Substitutions in an antibody Fv directed at a virulence factor domain-containing protein

The target is a virulence factor domain-containing protein from Pseudomonadota, possibly a single domain of it. The modelled site spans two helical segments, the glycine-rich loop between them and neighbouring strands.

Target sequence: MAALTIVSWRGIPAQVIVKQGRKSAKVLLSPRFQHAIDRAAMRAGKGGSEAYMADWQRGAPRECGDDLQAEAEAEAARIEARFDDEALKRLVRQKGLACPA

Starting Fv sequences: VH: QVQLVQSGAEVKKPGSSVKVSCKASGYSDLANIIHWVRQAPGQGLEWIGVIFEETGETAYNQKFKGRATITADKSTSTAYMELSSLRSEDTAVYYCARVGFDEDTLTETPEVWGQGTLVTVSS VL: QIQLTQSPSSLSASVGDRVTITCSASSSVYSVYWYQQKPGKAPKAWIYKTSNLESGVPSRFSGSGSGTDYTLTISSLQPEDFATYYCQQFYYEPLTFGGGTKVEIK

Co-folded model of the target and the binder:
């Protein structure tokens, strides 16, 4: 069984990684995600500092099928559809936090 | 081996502006984070601001907000810092410093500093 | 803003001496970074994330600390260690540096 992990900065996804033993596949999300991350980091007062780096995280791994590249691409497509431009704008306003403080 | 090469020394009159460049050469396919720092003669180090080179997003020390403008041209691997409304107390050596961050491994790369650019503000 | 207070501001020591420089933060920081600067030169990154030596830094250098109190130690001072050393907190904006510690060799 392969394991799928989403790498995020706070609540904003950046890439999907699928691993099985020593094999892996990785899919980067479209550039609008990195732009949202960087803007959220600047609004949070974490501009390119150790604080910014500390908020990167790997999500809990999820079991998936054995076609690593296909699994990564499918999850990336779901993320792209789920996070439209308005969703990313809300996350930026909230400094990357999925639930406003 | 990343190296940062800055533009040459400048002599400016009060009230004018200066634009210092910082060109990266050598290795890097990682995200570049460029900080700008200055050092007045005989004094310590003061952070001006930062830019994410890939996206152009910036943050500034509030002391310089409104006067400092940091930009980048990722096609030439060059960052710029412009300081307007210069005063004599802006006389300093201006440094750029680069940190790379690997989003796969969640680790930072070694910090590299430019050689510095002396800006002298005198009437 | 986080203020970093370095102590001593200057010191003079003999080759072979153990030298300790302190960096005290006005409130807790995640870690500190250390820089070496020789006269007329740019600062060089020396120690990152409190205790990690940059490439090419001699093993006689070490860093330690947590919270508000951090140290840089040179176990056996060498003539090439003459420099000013700065600590930096790299966590809270604005990023701030200590005032420096000038190390002179007798």
């Amino acid at each position: 069984m392969a394991a799928l992990t989403i790498v995020s900065w706070r609540g904003i996804p950046a890439q999907v990684i699928v691993k099985q033993g020593r094999k892996s596949a990785k899919v980067l999300l479209s550039p609008r995600f990195q732009h949202a991350i960087d803007r959220a980091a600047m609004r949070a007062g974490k501009g390119g500092s150790e604080a910014y780096m500390a908020d990167w995280q790997r999500g809990a791994p999820r079991e998936c099928g054995d076609d690593l590249q296909a699994e990564a691409e499918a999850e990336a497509a779901r993320i792209e559809a789920r996070f439209d431009d308005e969703a990313l704008k809300r996350l930026v306003r909230q400094k990357g936090l999925a639930c406003p403080a | 081996q990343v190296q940062l090469v800055q533009s040459g020394a400048e002599v400016k009159k009060p009230g004018s502006s200066v634009k210092v460049s910082c060109k990266a050469s050598g290795y890097s396919d990682l995200a570049n984070i460029i900080h700008w720092v200055r050092q007045a003669p005989g004094q310590g180090l003061e952070w001006i601001g930062v830019i994410f080179e890939e996206t152009g997003e910036t943050a500034y020390n509030q002391k310089f907000k409104g006067r400092a403008t940091i930009t980048a041209d990722k096609s030439t691997s060059t960052a710029y810092m412009e300081l307007s409304s210069l005063r004599s107390e802006d006389t300093a050596v201006y440094y750029c410093a680069r940190v790379g961050f690997d989003e796969d491994t969640l680790t930072e790369t070694p910090e590299v500093w430019g050689q510095g650019t002396l800006v002298t503000v005198s009437s | 803003q986080i203020q970093l207070t370095q102590s001593p501001s200057s010191l003079s020591a003999s080759v072979g001496d153990r030298v300790t420089i302190t960096c005290s933060a006005s409130s807790s920081v995640y870690s500190v970074y250390w820089y070496q600067q020789k006269p007329g030169k740019a600062p060089k990154a020396w120690i990152y994330k409190t205790s990690n030596l940059e490439s090419g830094v001699p093993s006689r250098f070490s860093g330690s600390g947590s919270g508000t109190d951090y140290t840089l130690t040179i176990s056996s001072l060498q003539p090439e260690d003459f420099a000013t050393y700065y600590c930096q907190q790299f966590y809270y904006e604005p990023l701030t540096f200590g005032g420096g510690t000038k190390v002179e060799i007798k």

All structures and effects here are computational, with each outcome decided by prediction rather than by measurement. Binder residues are marked HC (heavy chain) or LC (light chain), and unmarked residues belong to the target. Numbering is sequential along each chain and follows no antibody scheme. Each variant is made from, and compared with, the best design so far, called the parent.

1. LC F90Q, in CDR-L3, is expected to enhance affinity and becomes the parent. Phenylalanine rests against target Ser49 and Glu50; glutamine gives up that packing but keeps the main-chain hydrogen bond with Glu50. Nearby, HC His35 moves its hydrogen bond from the Gly48 backbone to Ser49, LC Tyr91 bonds to Lys46, and LC Leu95 replaces HC Ile33 and HC Phe52 against Gly48. A slimmer, polar side chain may let this stretch of the target settle more comfortably.

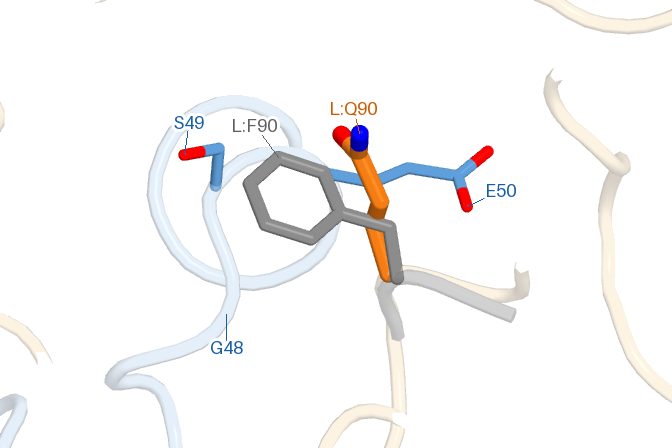
LC F90Q beside target Gly48, Ser49 and Glu50, with the old side chain in gray, the new one in orange and target residues in blue. Only one of the repeated predictions is pictured each time, with dashes for its possible hydrogen bonds; some don't hold up in repeat predictions, and the text doesn't count them.

2. LC S31D, in CDR-L1, comes out far behind in the prediction. The parent's serine hydrogen-bonds to Glu50, whereas the variant cannot be placed reliably on the target, so its contacts are unknown. Repulsion between the new carboxylate and that of Glu50 is a plausible cause.

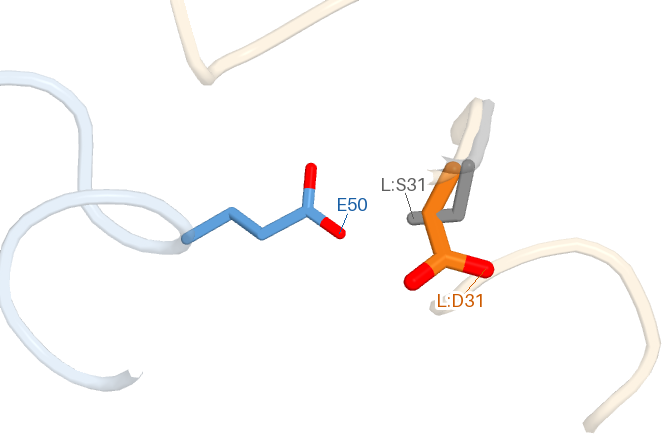
LC S31D, overlaid on the parent's pose, with target Glu50.

3. LC Q90Y is expected to reduce affinity sharply. Glutamine shares a main-chain hydrogen bond with Glu50, but with tyrosine no dependable binding arrangement emerges. Together with the first variant, this suggests that an aromatic ring fits poorly here.

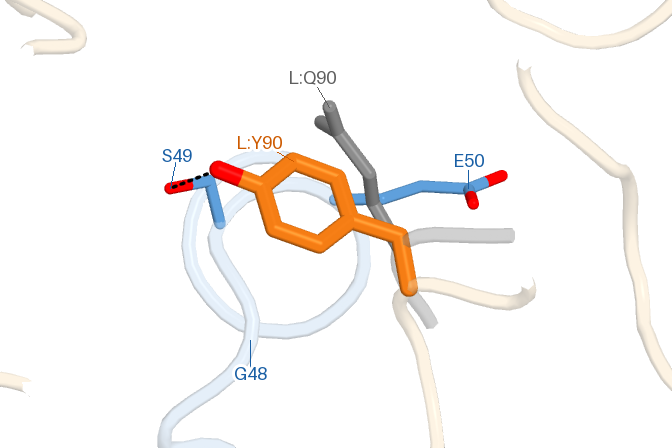
LC Q90Y with target Gly48, Ser49 and Glu50.

4. With LC Q90G, the design falls behind in the prediction. The main-chain bond to Glu50 disappears, and glycine only grazes the segment from Gly48 to Ala51. Although that bond uses no side-chain atoms, a side chain may be needed to hold the CDR-L3 backbone in position.

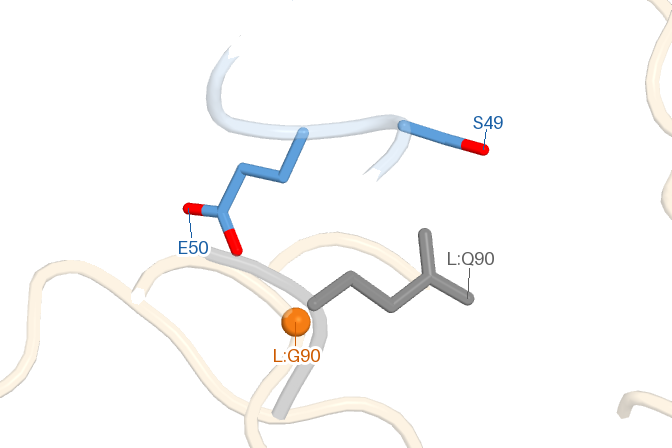
LC Q90G with target Ser49 and Glu50.

5. HC E103I, in CDR-H3, is expected to enhance affinity greatly and is carried forward. Glutamate lies against Trp56 and makes a backbone hydrogen bond to Gln15. Isoleucine loses the bond but packs against both residues. The likely benefit is that a hydrophobic side chain covers the tryptophan without the cost of drawing a charged group out of water.

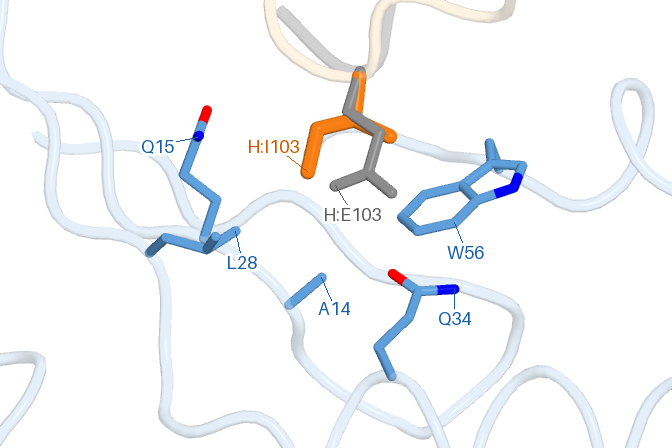
HC E103I with target Ala14, Gln15, Leu28, Gln34 and Trp56.

6. HC F52L, in CDR-H2, comes out ahead in the prediction and joins the parent. Leucine meets the same residues as phenylalanine, namely Asp38, Met42 and Tyr52. HC Glu57 also picks up a contact with Met42, though this comes and goes across the series. The smaller, more flexible side chain may fit better between the helices, but the contacts alone do not establish why.

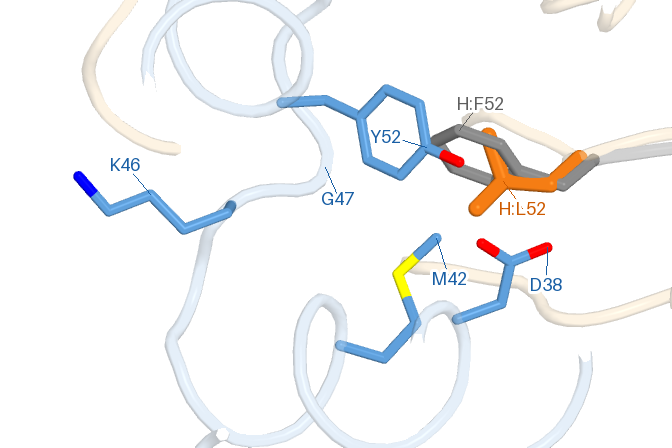
HC F52L with target Asp38, Met42, Lys46, Gly47 and Tyr52.

7. For LC E93R, in CDR-L3, a large reduction in affinity is expected. Glutamate sits against Gly45 and hydrogen-bonds to the Gly47 backbone, while arginine merely brushes Met42 and Gly45. A carboxylate can accept a hydrogen bond from a backbone amide and an arginine side chain cannot, which probably costs the binder an anchor on the loop.

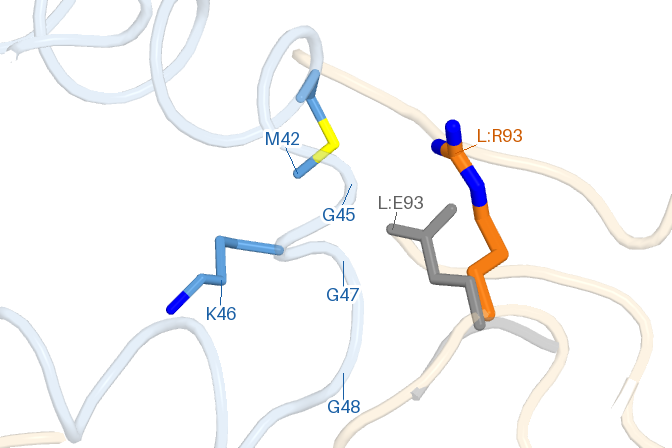
LC E93R with target Met42 and the loop from Gly45 to Gly48.

8. HC I33V, in CDR-H1, ends up behind the parent in the prediction. Isoleucine reaches both Tyr52 and Met53, but valine, one carbon shorter, reaches only Tyr52. A new main-chain bond between LC Gln90 and Ser49 apparently does not make up for the lost hydrophobic contact.

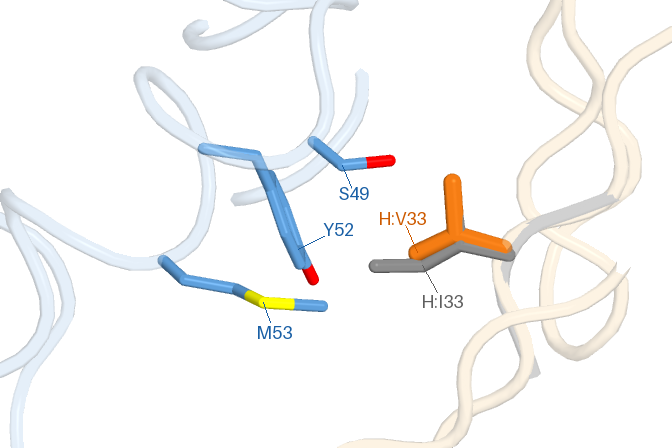
HC I33V with target Ser49, Tyr52 and Met53.

9. HC I103L leaves predicted affinity about the same, so isoleucine stays. Leucine keeps the Trp56 contact and exchanges packing against Gln15 for a backbone hydrogen bond to it; LC Gln90 again bonds to Ser49. Glutamate at HC 103 makes the same kinds of contact as leucine, so the advantage of the two aliphatic residues seems to lie in their nonpolar character.

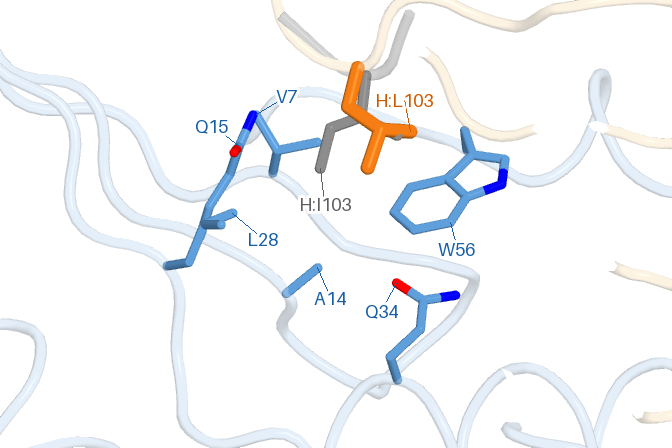
HC I103L with target Val7, Ala14, Gln15, Leu28, Gln34 and Trp56.

10. HC V99I, in CDR-H3, comes out level in the prediction and is not retained. Both side chains contact Met53. The variant adds the main-chain bond from LC Gln90 to Ser49 and packing of LC Glu93 against Gly47, with no evident benefit. The position appears to accommodate an extra carbon without needing it.

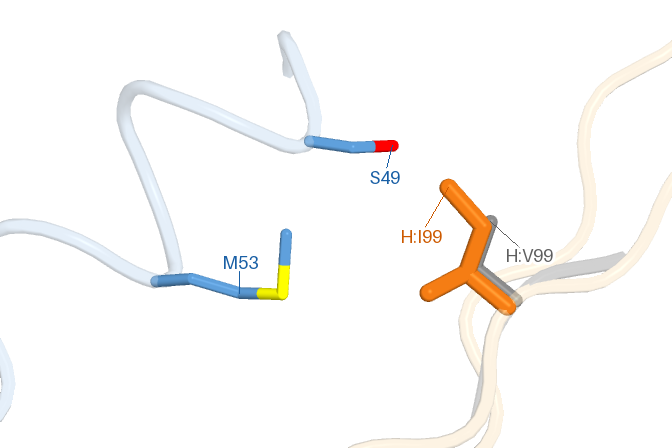
HC V99I with target Ser49 and Met53.

11. LC S31K is expected to reduce affinity. Serine's hydrogen bond to Glu50 becomes a salt bridge, and LC Tyr33 gains a hydrogen bond to the same glutamate. These contacts look favorable and do not explain the result. Immobilizing and partly dehydrating a long, charged side chain may cost more than the ion pair returns.

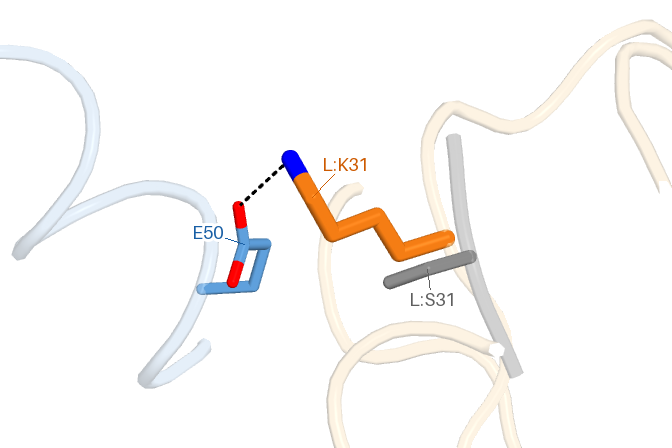
LC S31K with target Glu50.

12. HC T58A, in CDR-H2, has no clear effect on predicted affinity, and threonine is kept. Either residue makes only glancing contact with Met42, and the variant loses the contact between HC Glu57 and Met42. This peripheral side chain seems to contribute little.

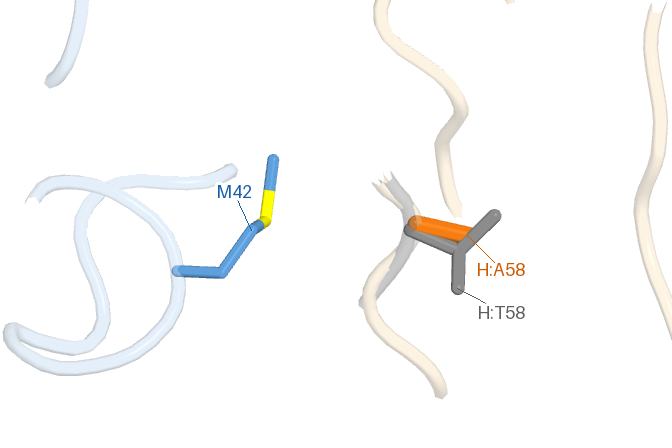
HC T58A with target Met42.

13. HC G100M, in CDR-H3, runs even with the parent in the prediction and is not adopted. Glycine lies just within reach of Met53, and methionine finds no consistent partner on the target. The added bulk presumably points away from the interface.

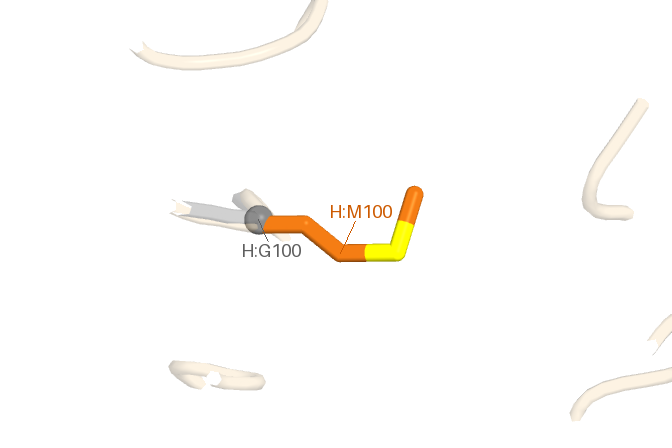
HC G100M, with no target residue near enough to be drawn.

14. LC S31R puts the design far behind in the prediction. In place of serine's hydrogen bond, arginine lies along Glu50 and forms a salt bridge, and LC Tyr33 also bonds to Glu50. However, LC Gln90 loses its main-chain bond to that residue, and HC Glu57 its contact with Met42. As with lysine, opposite charge is not enough, and the bulkier group may displace Glu50 from CDR-L3.

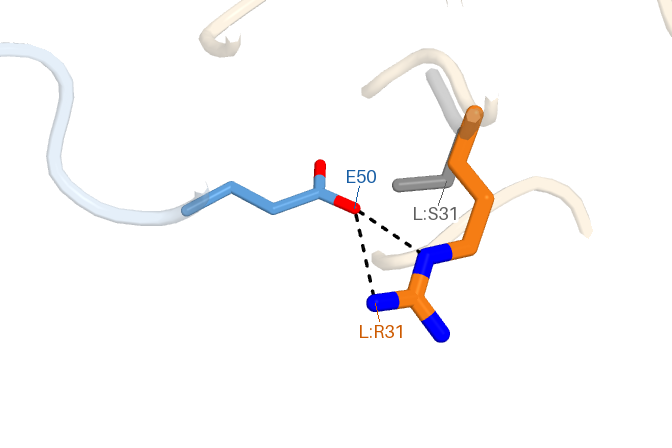
LC S31R with target Glu50.

15. With LC Q90E, affinity is expected to drop. The main-chain bond to Glu50 survives, and only the variable contact between HC Glu57 and Met42 is lost. Because glutamate nearly matches glutamine in shape, the probable cause is a negative charge placed in the interface near Glu50.

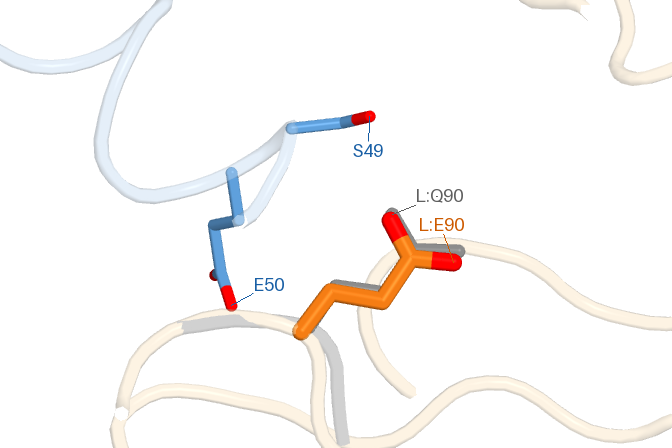
LC Q90E with target Ser49 and Glu50.

16. LC L95F, in CDR-L3, is expected to reduce affinity by a wide margin. Leucine sits against Gly48, whereas phenylalanine meets Ser49. HC His35 switches its hydrogen bond from Ser49 back to the Gly48 backbone, HC Ile33 regains Gly48, and LC Tyr91 loses its packing against Glu50. This partly reverses the rearrangement in the first variant, suggesting that a ring at either LC 90 or LC 95 seats the target loop less favorably.

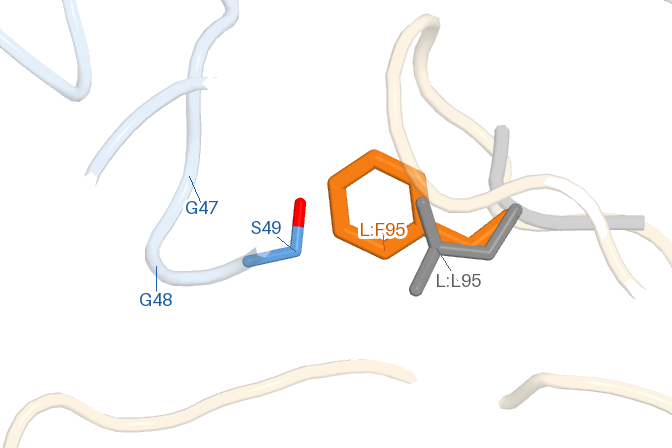
LC L95F with target Gly47, Gly48 and Ser49.

17. HC D104E, in CDR-H3, is neutral in the prediction, and aspartate remains. Both acids keep the packing and salt bridge with Lys26 and the backbone hydrogen bond to Arg58. The longer glutamate trades a hydrogen bond to Gln15 for contact with Ile17, so the charge pairing appears to tolerate either length.

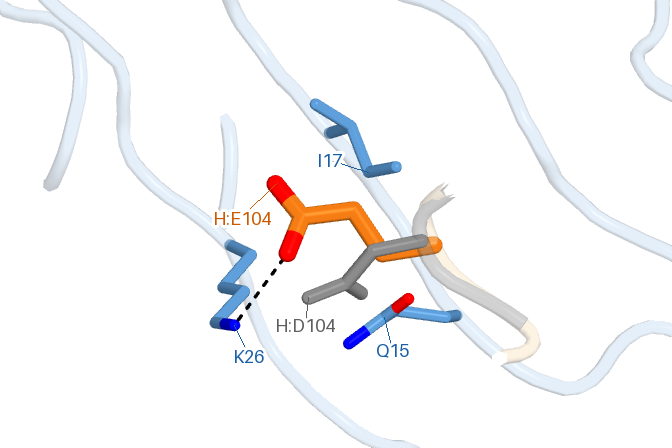
HC D104E with target Gln15, Ile17 and Lys26.

18. LC Y91H, in CDR-L3, is expected to leave affinity essentially unchanged and is not carried forward. Histidine preserves tyrosine's hydrogen bond to Lys46 and its contact with Ala51, and replaces packing against Glu50 with a hydrogen bond. LC Tyr33 also bonds to Glu50, while HC Glu57 loses Met42. Either polar ring seems able to fill this role.

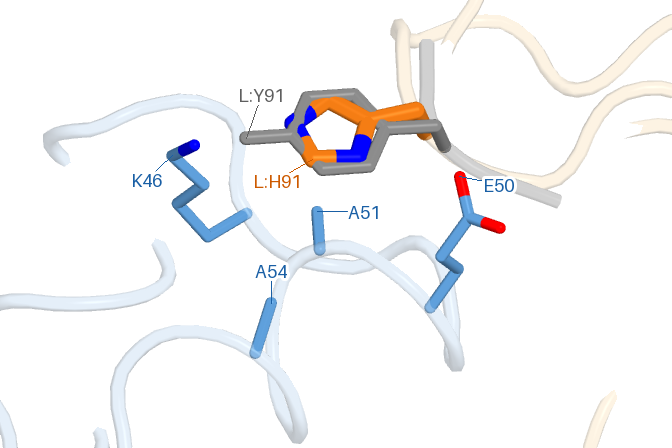
LC Y91H with target Lys46, Glu50, Ala51 and Ala54.

The best design overall is variant 6, which carries LC F90Q + HC E103I + HC F52L. It comes out far ahead of the starting Fv in the prediction, and its interface is modelled with confidence.

Final Fv sequences: VH: QVQLVQSGAEVKKPGSSVKVSCKASGYSDLANIIHWVRQAPGQGLEWIGVILEETGETAYNQKFKGRATITADKSTSTAYMELSSLRSEDTAVYYCARVGFDIDTLTETPEVWGQGTLVTVSS VL: QIQLTQSPSSLSASVGDRVTITCSASSSVYSVYWYQQKPGKAPKAWIYKTSNLESGVPSRFSGSGSGTDYTLTISSLQPEDFATYYCQQQYYEPLTFGGGTKVEIK

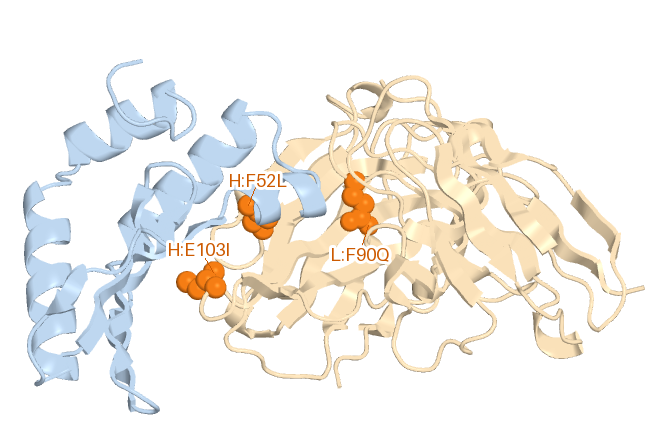
The final complex, with the target in pale blue, the binder in pale orange and the side chains that differ from the start as orange spheres.

Against this target, the predictions favor aliphatic side chains at several points on the hydrophobic surface formed by Met42, Tyr52, Met53 and Trp56. HC 103, beside Trp56, gives the largest predicted gain, with isoleucine or leucine preferred to glutamate. HC 52 does better with leucine than phenylalanine, and HC 33 with isoleucine, which spans Tyr52 and Met53, than with valine. HC Phe101 and HC Leu106 also cover Trp56, but their importance is untested.

From Gly45 to Glu50, the predictions favor a close fit and hydrogen bonds to the target backbone. The preferred residues are a neutral, medium-sized glutamine at LC 90, a small serine at LC 31, glutamate at LC 93 for the Gly47 backbone, and leucine at LC 95 against Gly48. Elsewhere there is more latitude: either acid at HC 104 opposite Lys26, tyrosine or histidine at LC 91, and valine or isoleucine at HC 99, while the substitutions tried at HC 58 and HC 100 make little difference. The choices predicted to weaken binding are aromatic rings at LC 90 or LC 95, glycine at LC 90, acids facing Glu50, arginine at LC 93, and long basic side chains at LC 31, even when they form a salt bridge.